# A nanobody against the endoribonuclease YoeB

## The starting design

The target was the bacterial endoribonuclease YoeB: MPKVLLSARAFNDFMYWAHNDRKILDKINALLNDIERNGVMNGIGKPERLKHEEGYSRRINDEHRMIYKMKGDVIAVKSCKGHYEDK

The starting nanobody was: QVQLQESGGGLVQAGGSLRLSCAASGRTSGLYLMGWFRQAPGKEREFVAAVWLEDGTTYYADSVKGRFTISRDNAKNTVFLQMNSLKPEDTAVYYCAGLEFRGRGGGGNIKAYWGKGTQVTVSS

Structure prediction before any mutation:
Amino acid sequence: MPKVLLSARAFNDFMYWAHNDRKILDKINALLNDIERNGVMNGIGKPERLKHEEGYSRRINDEHRMIYKMKGDVIAVKSCKGHYEDK
Amino acid sequence: QVQLQESGGGLVQAGGSLRLSCAASGRTSGLYLMGWFRQAPGKEREFVAAVWLEDGTTYYADSVKGRFTISRDNAKNTVFLQMNSLKPEDTAVYYCAGLEFRGRGGGGNIKAYWGKGTQVTVSS
Repeated sequence: MPKVLLSARAFNDFMYWAHNDRKILDKINALLNDIERNGVMNGIGKPERLKHEEGYSRRINDEHRMIYKMKGDVIAVKSCKGHYEDK
Repeated sequence: QVQLQESGGGLVQAGGSLRLSCAASGRTSGLYLMGWFRQAPGKEREFVAAVWLEDGTTYYADSVKGRFTISRDNAKNTVFLQMNSLKPEDTAVYYCAGLEFRGRGGGGNIKAYWGKGTQVTVSS
């Protein structure tokens, strides 16, 4: 079972949602569960590979994405607030 | 299932020091990350510092690096924030934060907890 590692930015983002909108927090947890079950390129949240760095994205909603990479079977979350600009 | 209780806030002159504590109680075995946020009047709550409870790895906001130190007790139920060289801009309510990871029971599931906050006031 994969563990989840949060960067300092990801911890800040996650606690922002815990304070301001728990439904977003629930969506992030759903995305984490989906990655565990379906891998990085299948499942909910329109899985995408990042173009210019190692990692993947999942859509939380129209405004926000979860950016992460895999370290073995650990999900390493880089951020979970804002729109990632890796084009 | 987890309660967080802060203590150690108060009034201090600029250049002084305070030490905050946050005690976790209840079902604490799943806590893996604890930290501090702060909120000044009219501002968003902002990250200050965090510690991974298992291995002691620490993170700091740039604005507090070199002045604040986060640490934990041996039982990993209490975290401390040593605040040195305090400035008026450090004035805020300081909130303890905690993350509990439950693992498989429905997949990865992270629960977030907040304390009620403790006031820190730094006078010039």

Nanobody residues are numbered sequentially along the chain. All structures and binding outcomes came from a computer model, not from measurement.

The nanobody lay across a target helix. Its Leu33, Phe37, Phe47, Ala50 and Leu99 surrounded target Phe11, while Phe37, Ala97, Leu99, Ala112 and Trp114 met target Met15. CDR2 rested against the strand at target Leu5 and Leu6. In CDR3, the backbones of Gly108 and Ile110 hydrogen-bonded to target Asn33 and Asn29.

## CDR3 and the target helices

The first step, G103E, R104L and A112T in CDR3, made the design far less likely to bind, by the model. Glu103 reached target Met1, and Leu104, like the arginine, found no lasting partner. Thr112 added target Ala18 to the existing Met15 contact, but its branched side chain may have fitted poorly against the helix.

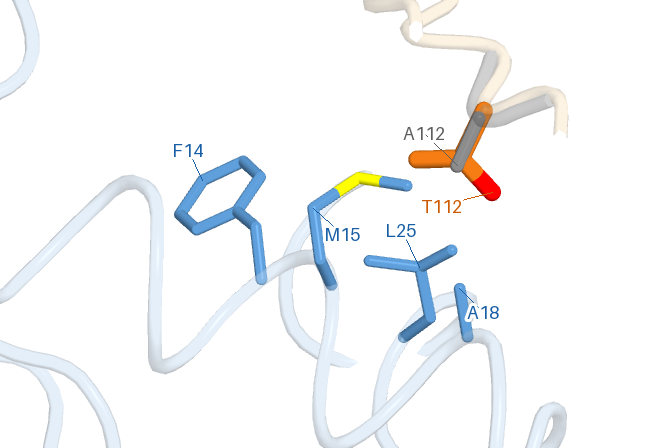
A112T beside target Met15 and Ala18, with the old side chain gray, the new one orange and target residues blue. Only one of the repeated predictions is pictured each time, with dashes for its possible hydrogen bonds; the discussion ignores those that don't recur across predictions.

With Y32F in CDR1 and G107R in CDR3, the model rated binding more likely, and this became the running best. Tyr32 had only grazed target Val4 and Leu6, whereas Phe32 settled against Pro2, a suitable nonpolar partner. Arg107 merely brushed target Asn33, as the glycine had. Neither mutation could be credited alone.

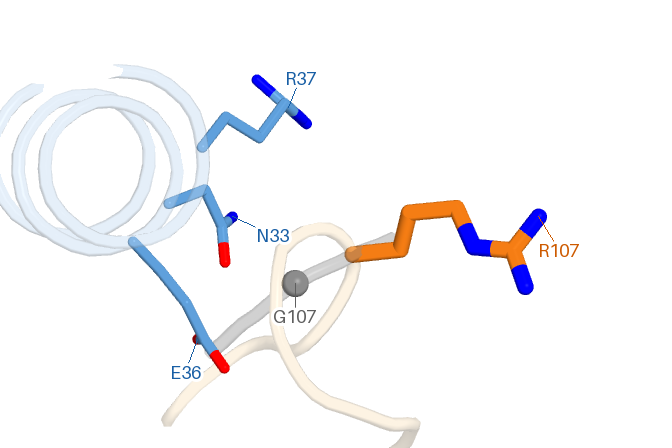
G107R near target Asn33, Glu36 and Arg37.

F101W, G106Y and Y113R lowered the modelled likelihood of binding. Trp101 kept the contact with target Pro2, and position 113 remained marginal to Met15. Gly106 had made backbone hydrogen bonds to target Glu36 and Arg37, while Tyr106 only leaned on Glu36, suggesting that the loop relied on glycine's flexibility.

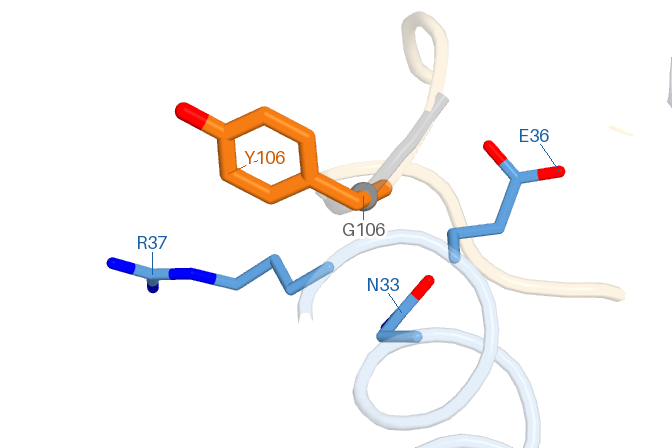
G106Y near target Glu36 and Arg37.

Next came E54K, R107G and I110L, which left the design less likely to bind in the model. Lys54 still touched target Met1, and Gly107 gained a backbone hydrogen bond to Glu36. Leu110 preserved isoleucine's contacts with target Val4, Phe14 and Asn29 and added Leu32. These contacts did not explain the decline.

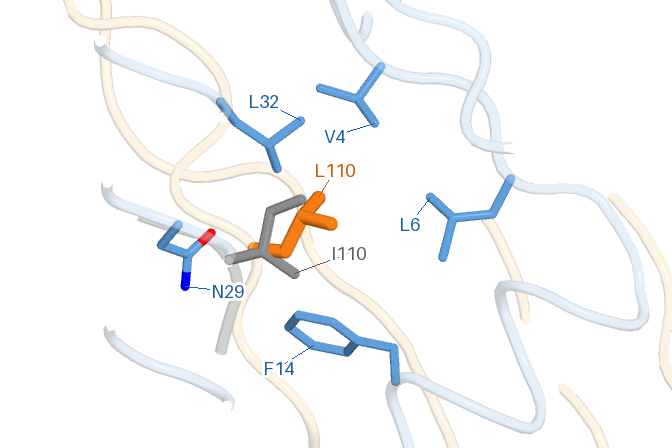
I110L among target Val4, Phe14, Asn29 and Leu32.

The model judged F32Y with A112Y far less likely to bind. Tyr32 gave up target Pro2. Where alanine had met only target Met15, Tyr112 extended to Ala18, Arg22 and Leu25, perhaps wedging too much bulk between CDR3 and the helices.

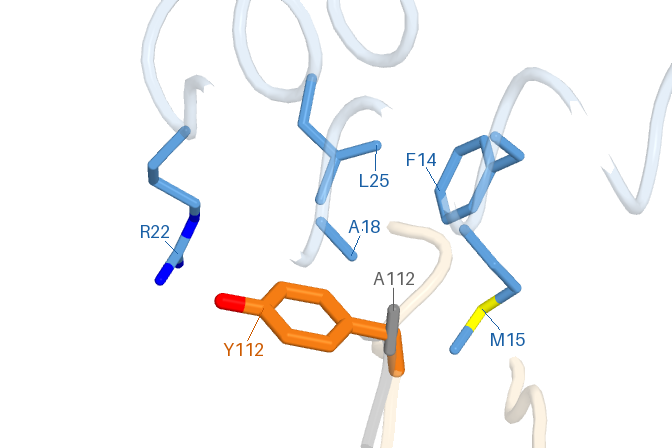
A112Y against target Met15, Ala18, Arg22 and Leu25.

## CDR1, CDR2 and the region from Leu5 to Phe11

After G35K, A50V and E54D, predicted binding was far less likely. The model could not place the binder reliably, so the new contacts were unknown. Gly35 and Ala50 had bordered target Phe11, and Glu54 had touched Met1. A charged lysine or bulkier valine plausibly crowded the space for the Phe11 ring.

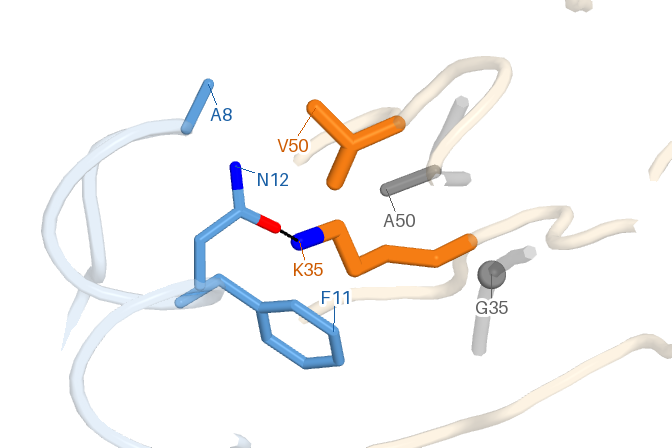
G35K and A50V around target Ala8, Phe11 and Asn12.

F32R, W52Y and N109K also made binding far less likely by the model. Arg32 lost target Pro2, although Tyr52 retained tryptophan's packing on Leu5 and Leu6 and added a hydrogen bond to the Leu6 backbone. Asn109 had hydrogen-bonded to target Asn29. Lys109 instead put positive charge near target Arg22, a likely source of repulsion.

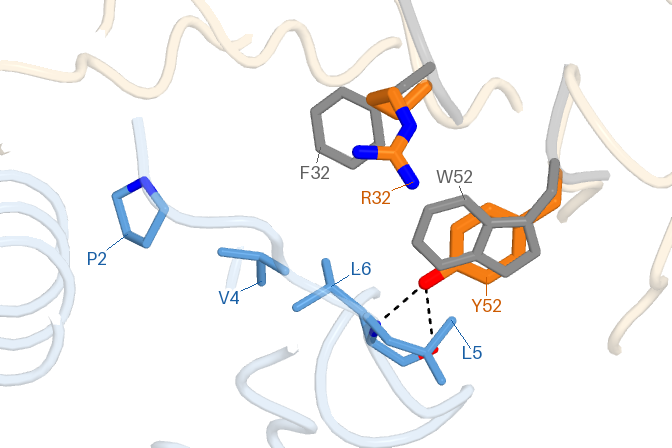
W52Y and F32R beside target Pro2, Val4, Leu5 and Leu6.

## The CDR3 loop and its neighbors

Pairing G108L with A112Y gave a design the model found less likely to bind. Leu108 kept the backbone hydrogen bond to target Asn33 and added nonpolar contact with Val4 and Leu32. Tyr112 again stretched from target Met15 to Leu25, and binder Phe32 lost Pro2. Bulk at 112 remained a suspect.

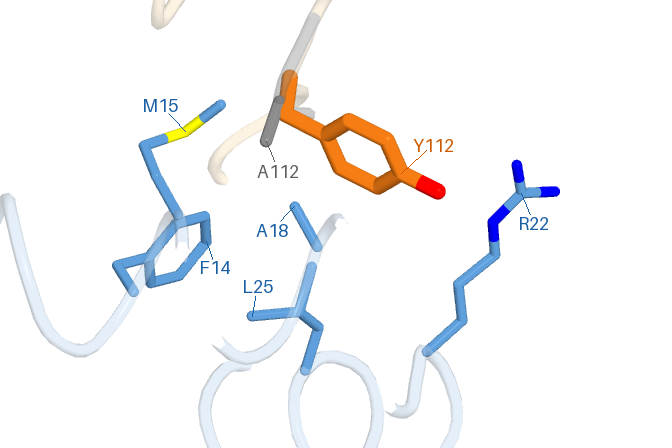
A112Y beside target Met15, Ala18, Arg22 and Leu25.

Modelled binding became less likely with L33N, R107P and G108L. Leu33 had touched target Leu6 and Phe11, but polar Asn33 kept only Phe11, probably a poor exchange on this hydrophobic surface. Pro107 stayed peripheral. Leu108 reached target Leu32, while binder Phe32 again left Pro2.

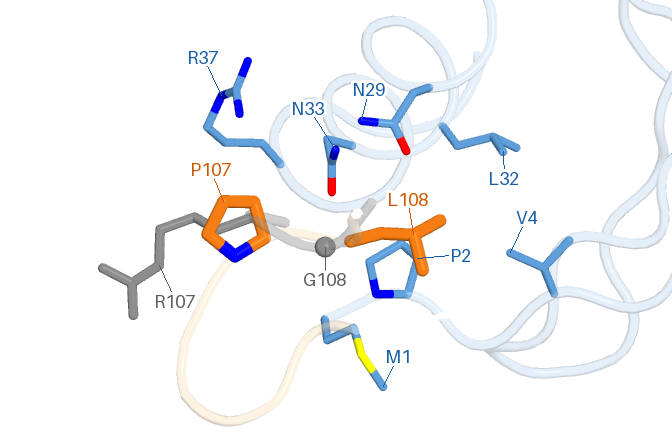
G108L and R107P near target Leu32, Asn33 and Arg37.

The step combining L33F, W52G and G106Q was less likely to bind, according to the model. Phe33 added target Leu5, but Gly52 surrendered tryptophan's packing on the strand. Gln106 hydrogen-bonded to target Asp34 and the Ala30 backbone, in place of glycine's bonds to Glu36 and Arg37. The binder shifted, losing its backbone bonds to target Asn29 and Asn33, which may have outweighed the gains.

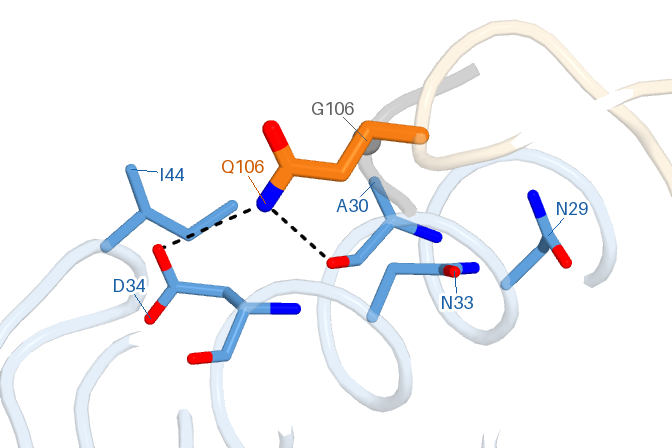
G106Q near target Ala30, Asn33 and Asp34, with the old binder laid onto the new pose.

## The Phe11 surface and the amino-terminal edge

F32Y, Y59R and L99F sharply reduced the modelled likelihood of binding, and no dependable arrangement emerged. Previously, Phe32 had met target Pro2, Tyr59 had covered Ala8, and Leu99 had fitted against Phe11 and Met15. A rigid ring at that central position may have been too large, though added charge at 59 could also have mattered.

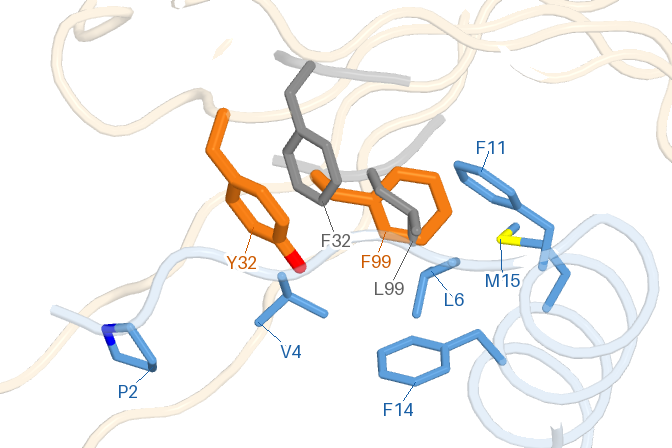
L99F and F32Y near target Pro2, Leu6, Phe11 and Met15.

By the model, F101Y, G106L and R107T made binding less likely. Tyr101 kept target Pro2 and added hydrogen bonds to the Lys3 and Val4 backbone, while Thr107 made only glancing contacts. Leu106, like tyrosine earlier, traded backbone bonds to target Glu36 and Arg37 for packing on Glu36, again suggesting a role for glycine.

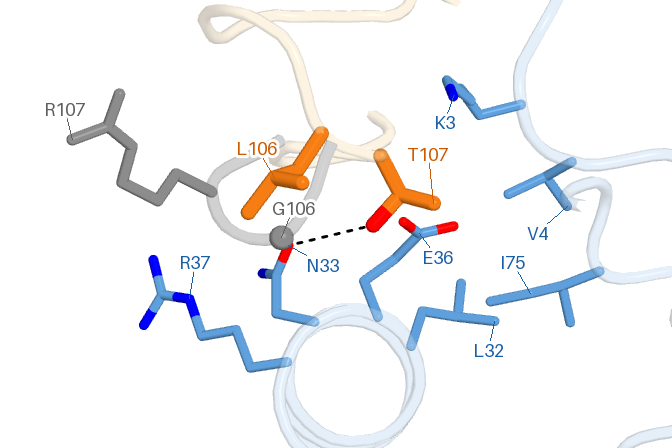
G106L and R107T near target Asn33, Glu36 and Arg37, with the old binder laid onto the new pose.

F32Y, G108L and K111N together were more likely to bind, by the model, and became the running best. Tyr32 exchanged target Pro2 for packing and a backbone hydrogen bond at Leu6. Leu108 covered target Met1 and Pro2, its backbone bonding to Asn29 as well as Asn33. Lys111 had lacked a stable partner, whereas neutral Asn111 hydrogen-bonded to target Arg22. Tyr32 and Leu108 had each appeared in losing designs, so their value probably depended on the accompanying residues.

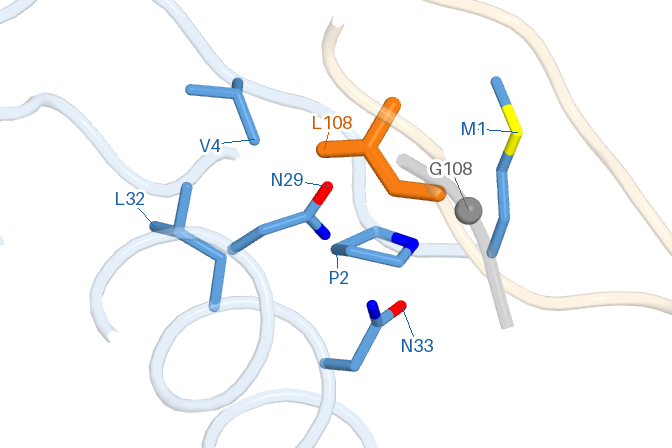
G108L among target Met1, Pro2, Asn29 and Asn33.

## CDR3 around Phe14, Asn29 and Asn33

G106Y plus I110N left the design far less likely to bind in the model. Gly106 had by then been bonding backbone to backbone with target Met1, and Tyr106 held no contact. Asn110 hydrogen-bonded to target Asn29 and touched Leu25 but abandoned Phe14, probably leaving that ring poorly covered. The binder moved, and its Tyr32 lost target Leu6.

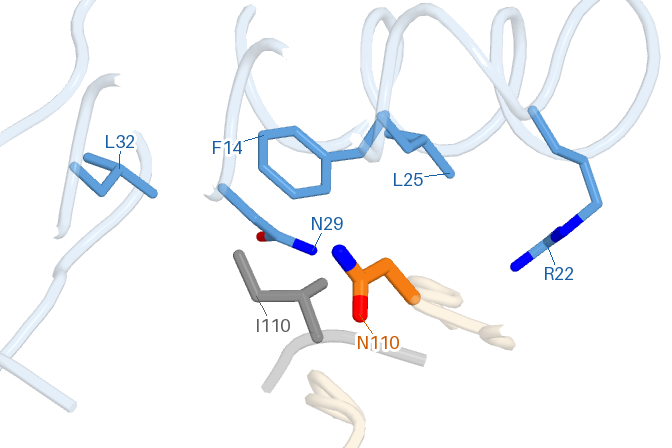
I110N near target Phe14, Leu25 and Asn29.

The model found binding far less likely after W52L, R107W and L108S. Leu52 lost tryptophan's contact with target Ala8 and its hydrogen bond to the Leu6 backbone. In a shifted pose, Trp107 moved from target Asn33 to Val4, Phe14 and Leu32, while Ser108 left Met1 and Pro2 to bond with Arg22 and Asp26. The new contacts apparently did not replace the old ones.

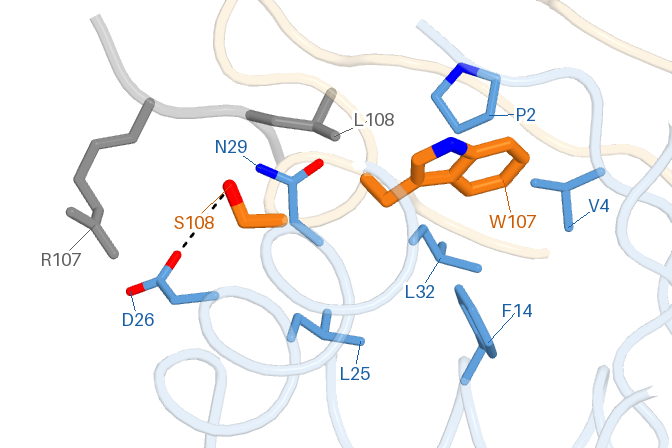
L108S and R107W near target Phe14, Asp26 and Leu32, with the old binder laid onto the new pose.

A97G, G103N and R107K raised the modelled likelihood of binding and were carried forward. Gly97 loosened the contact with target Met15, Asn103 settled onto Met1, and binder Leu108 gained target Leu32. Lys107 kept arginine's contact with target Asn33 without sitting close to Arg37. Reduced repulsion may have helped, but no variant isolated it.

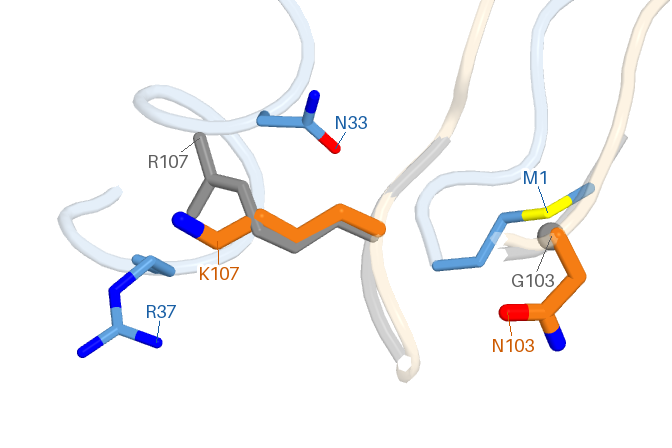
R107K and G103N near target Met1, Asn33 and Arg37.

## The resulting interface

The best design overall was: QVQLQESGGGLVQAGGSLRLSCAASGRTSGLYLMGWFRQAPGKEREFVAAVWLEDGTTYYADSVKGRFTISRDNAKNTVFLQMNSLKPEDTAVYYCGGLEFRNRGGKLNINAYWGKGTQVTVSS

It carried A97G, G103N, G107K, G108L and K111N, with position 32 back to tyrosine. The model placed it confidently and rated it far more likely to bind than the start. The bond from Asn111 to target Arg22 was no longer among its listed contacts.

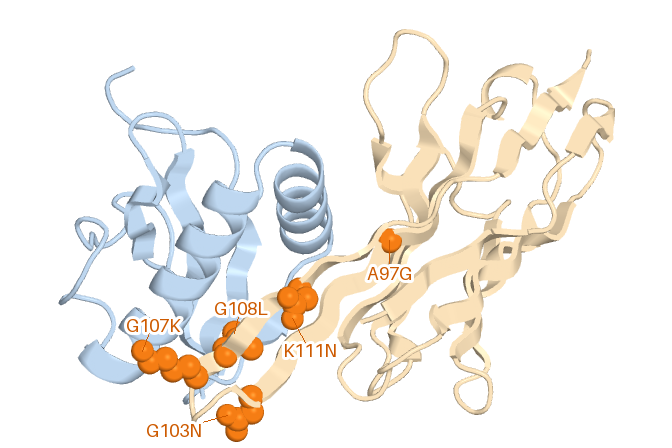
The final complex, with the target pale blue, the binder pale orange and side chains that differ from the start as orange spheres.

## What the target wants

The predictions favored a hydrophobic cradle for target Phe11, Phe14 and Met15, built from binder Leu33, Phe37, Phe47, Leu99, Ile110 and Trp114, with small residues at 35, 50, 97 and 112. Along the target strand, they favored binder Phe101 for packing, and Tyr32 and Trp52 for both packing and hydrogen bonding to the Leu6 backbone.

In CDR3, they favored flexible Gly106, Leu108 over target Met1, Pro2 and Leu32, and backbone bonds from 108 and 110 to target Asn29 and Asn33. They argued against bulk at 112 or beside target Phe11, polar replacements at binder 33 or 110, and positive charge close to target Arg22 or Arg37. Because mutations always came in groups, these preferences remained inferences, and extra contacts alone were a poor guide.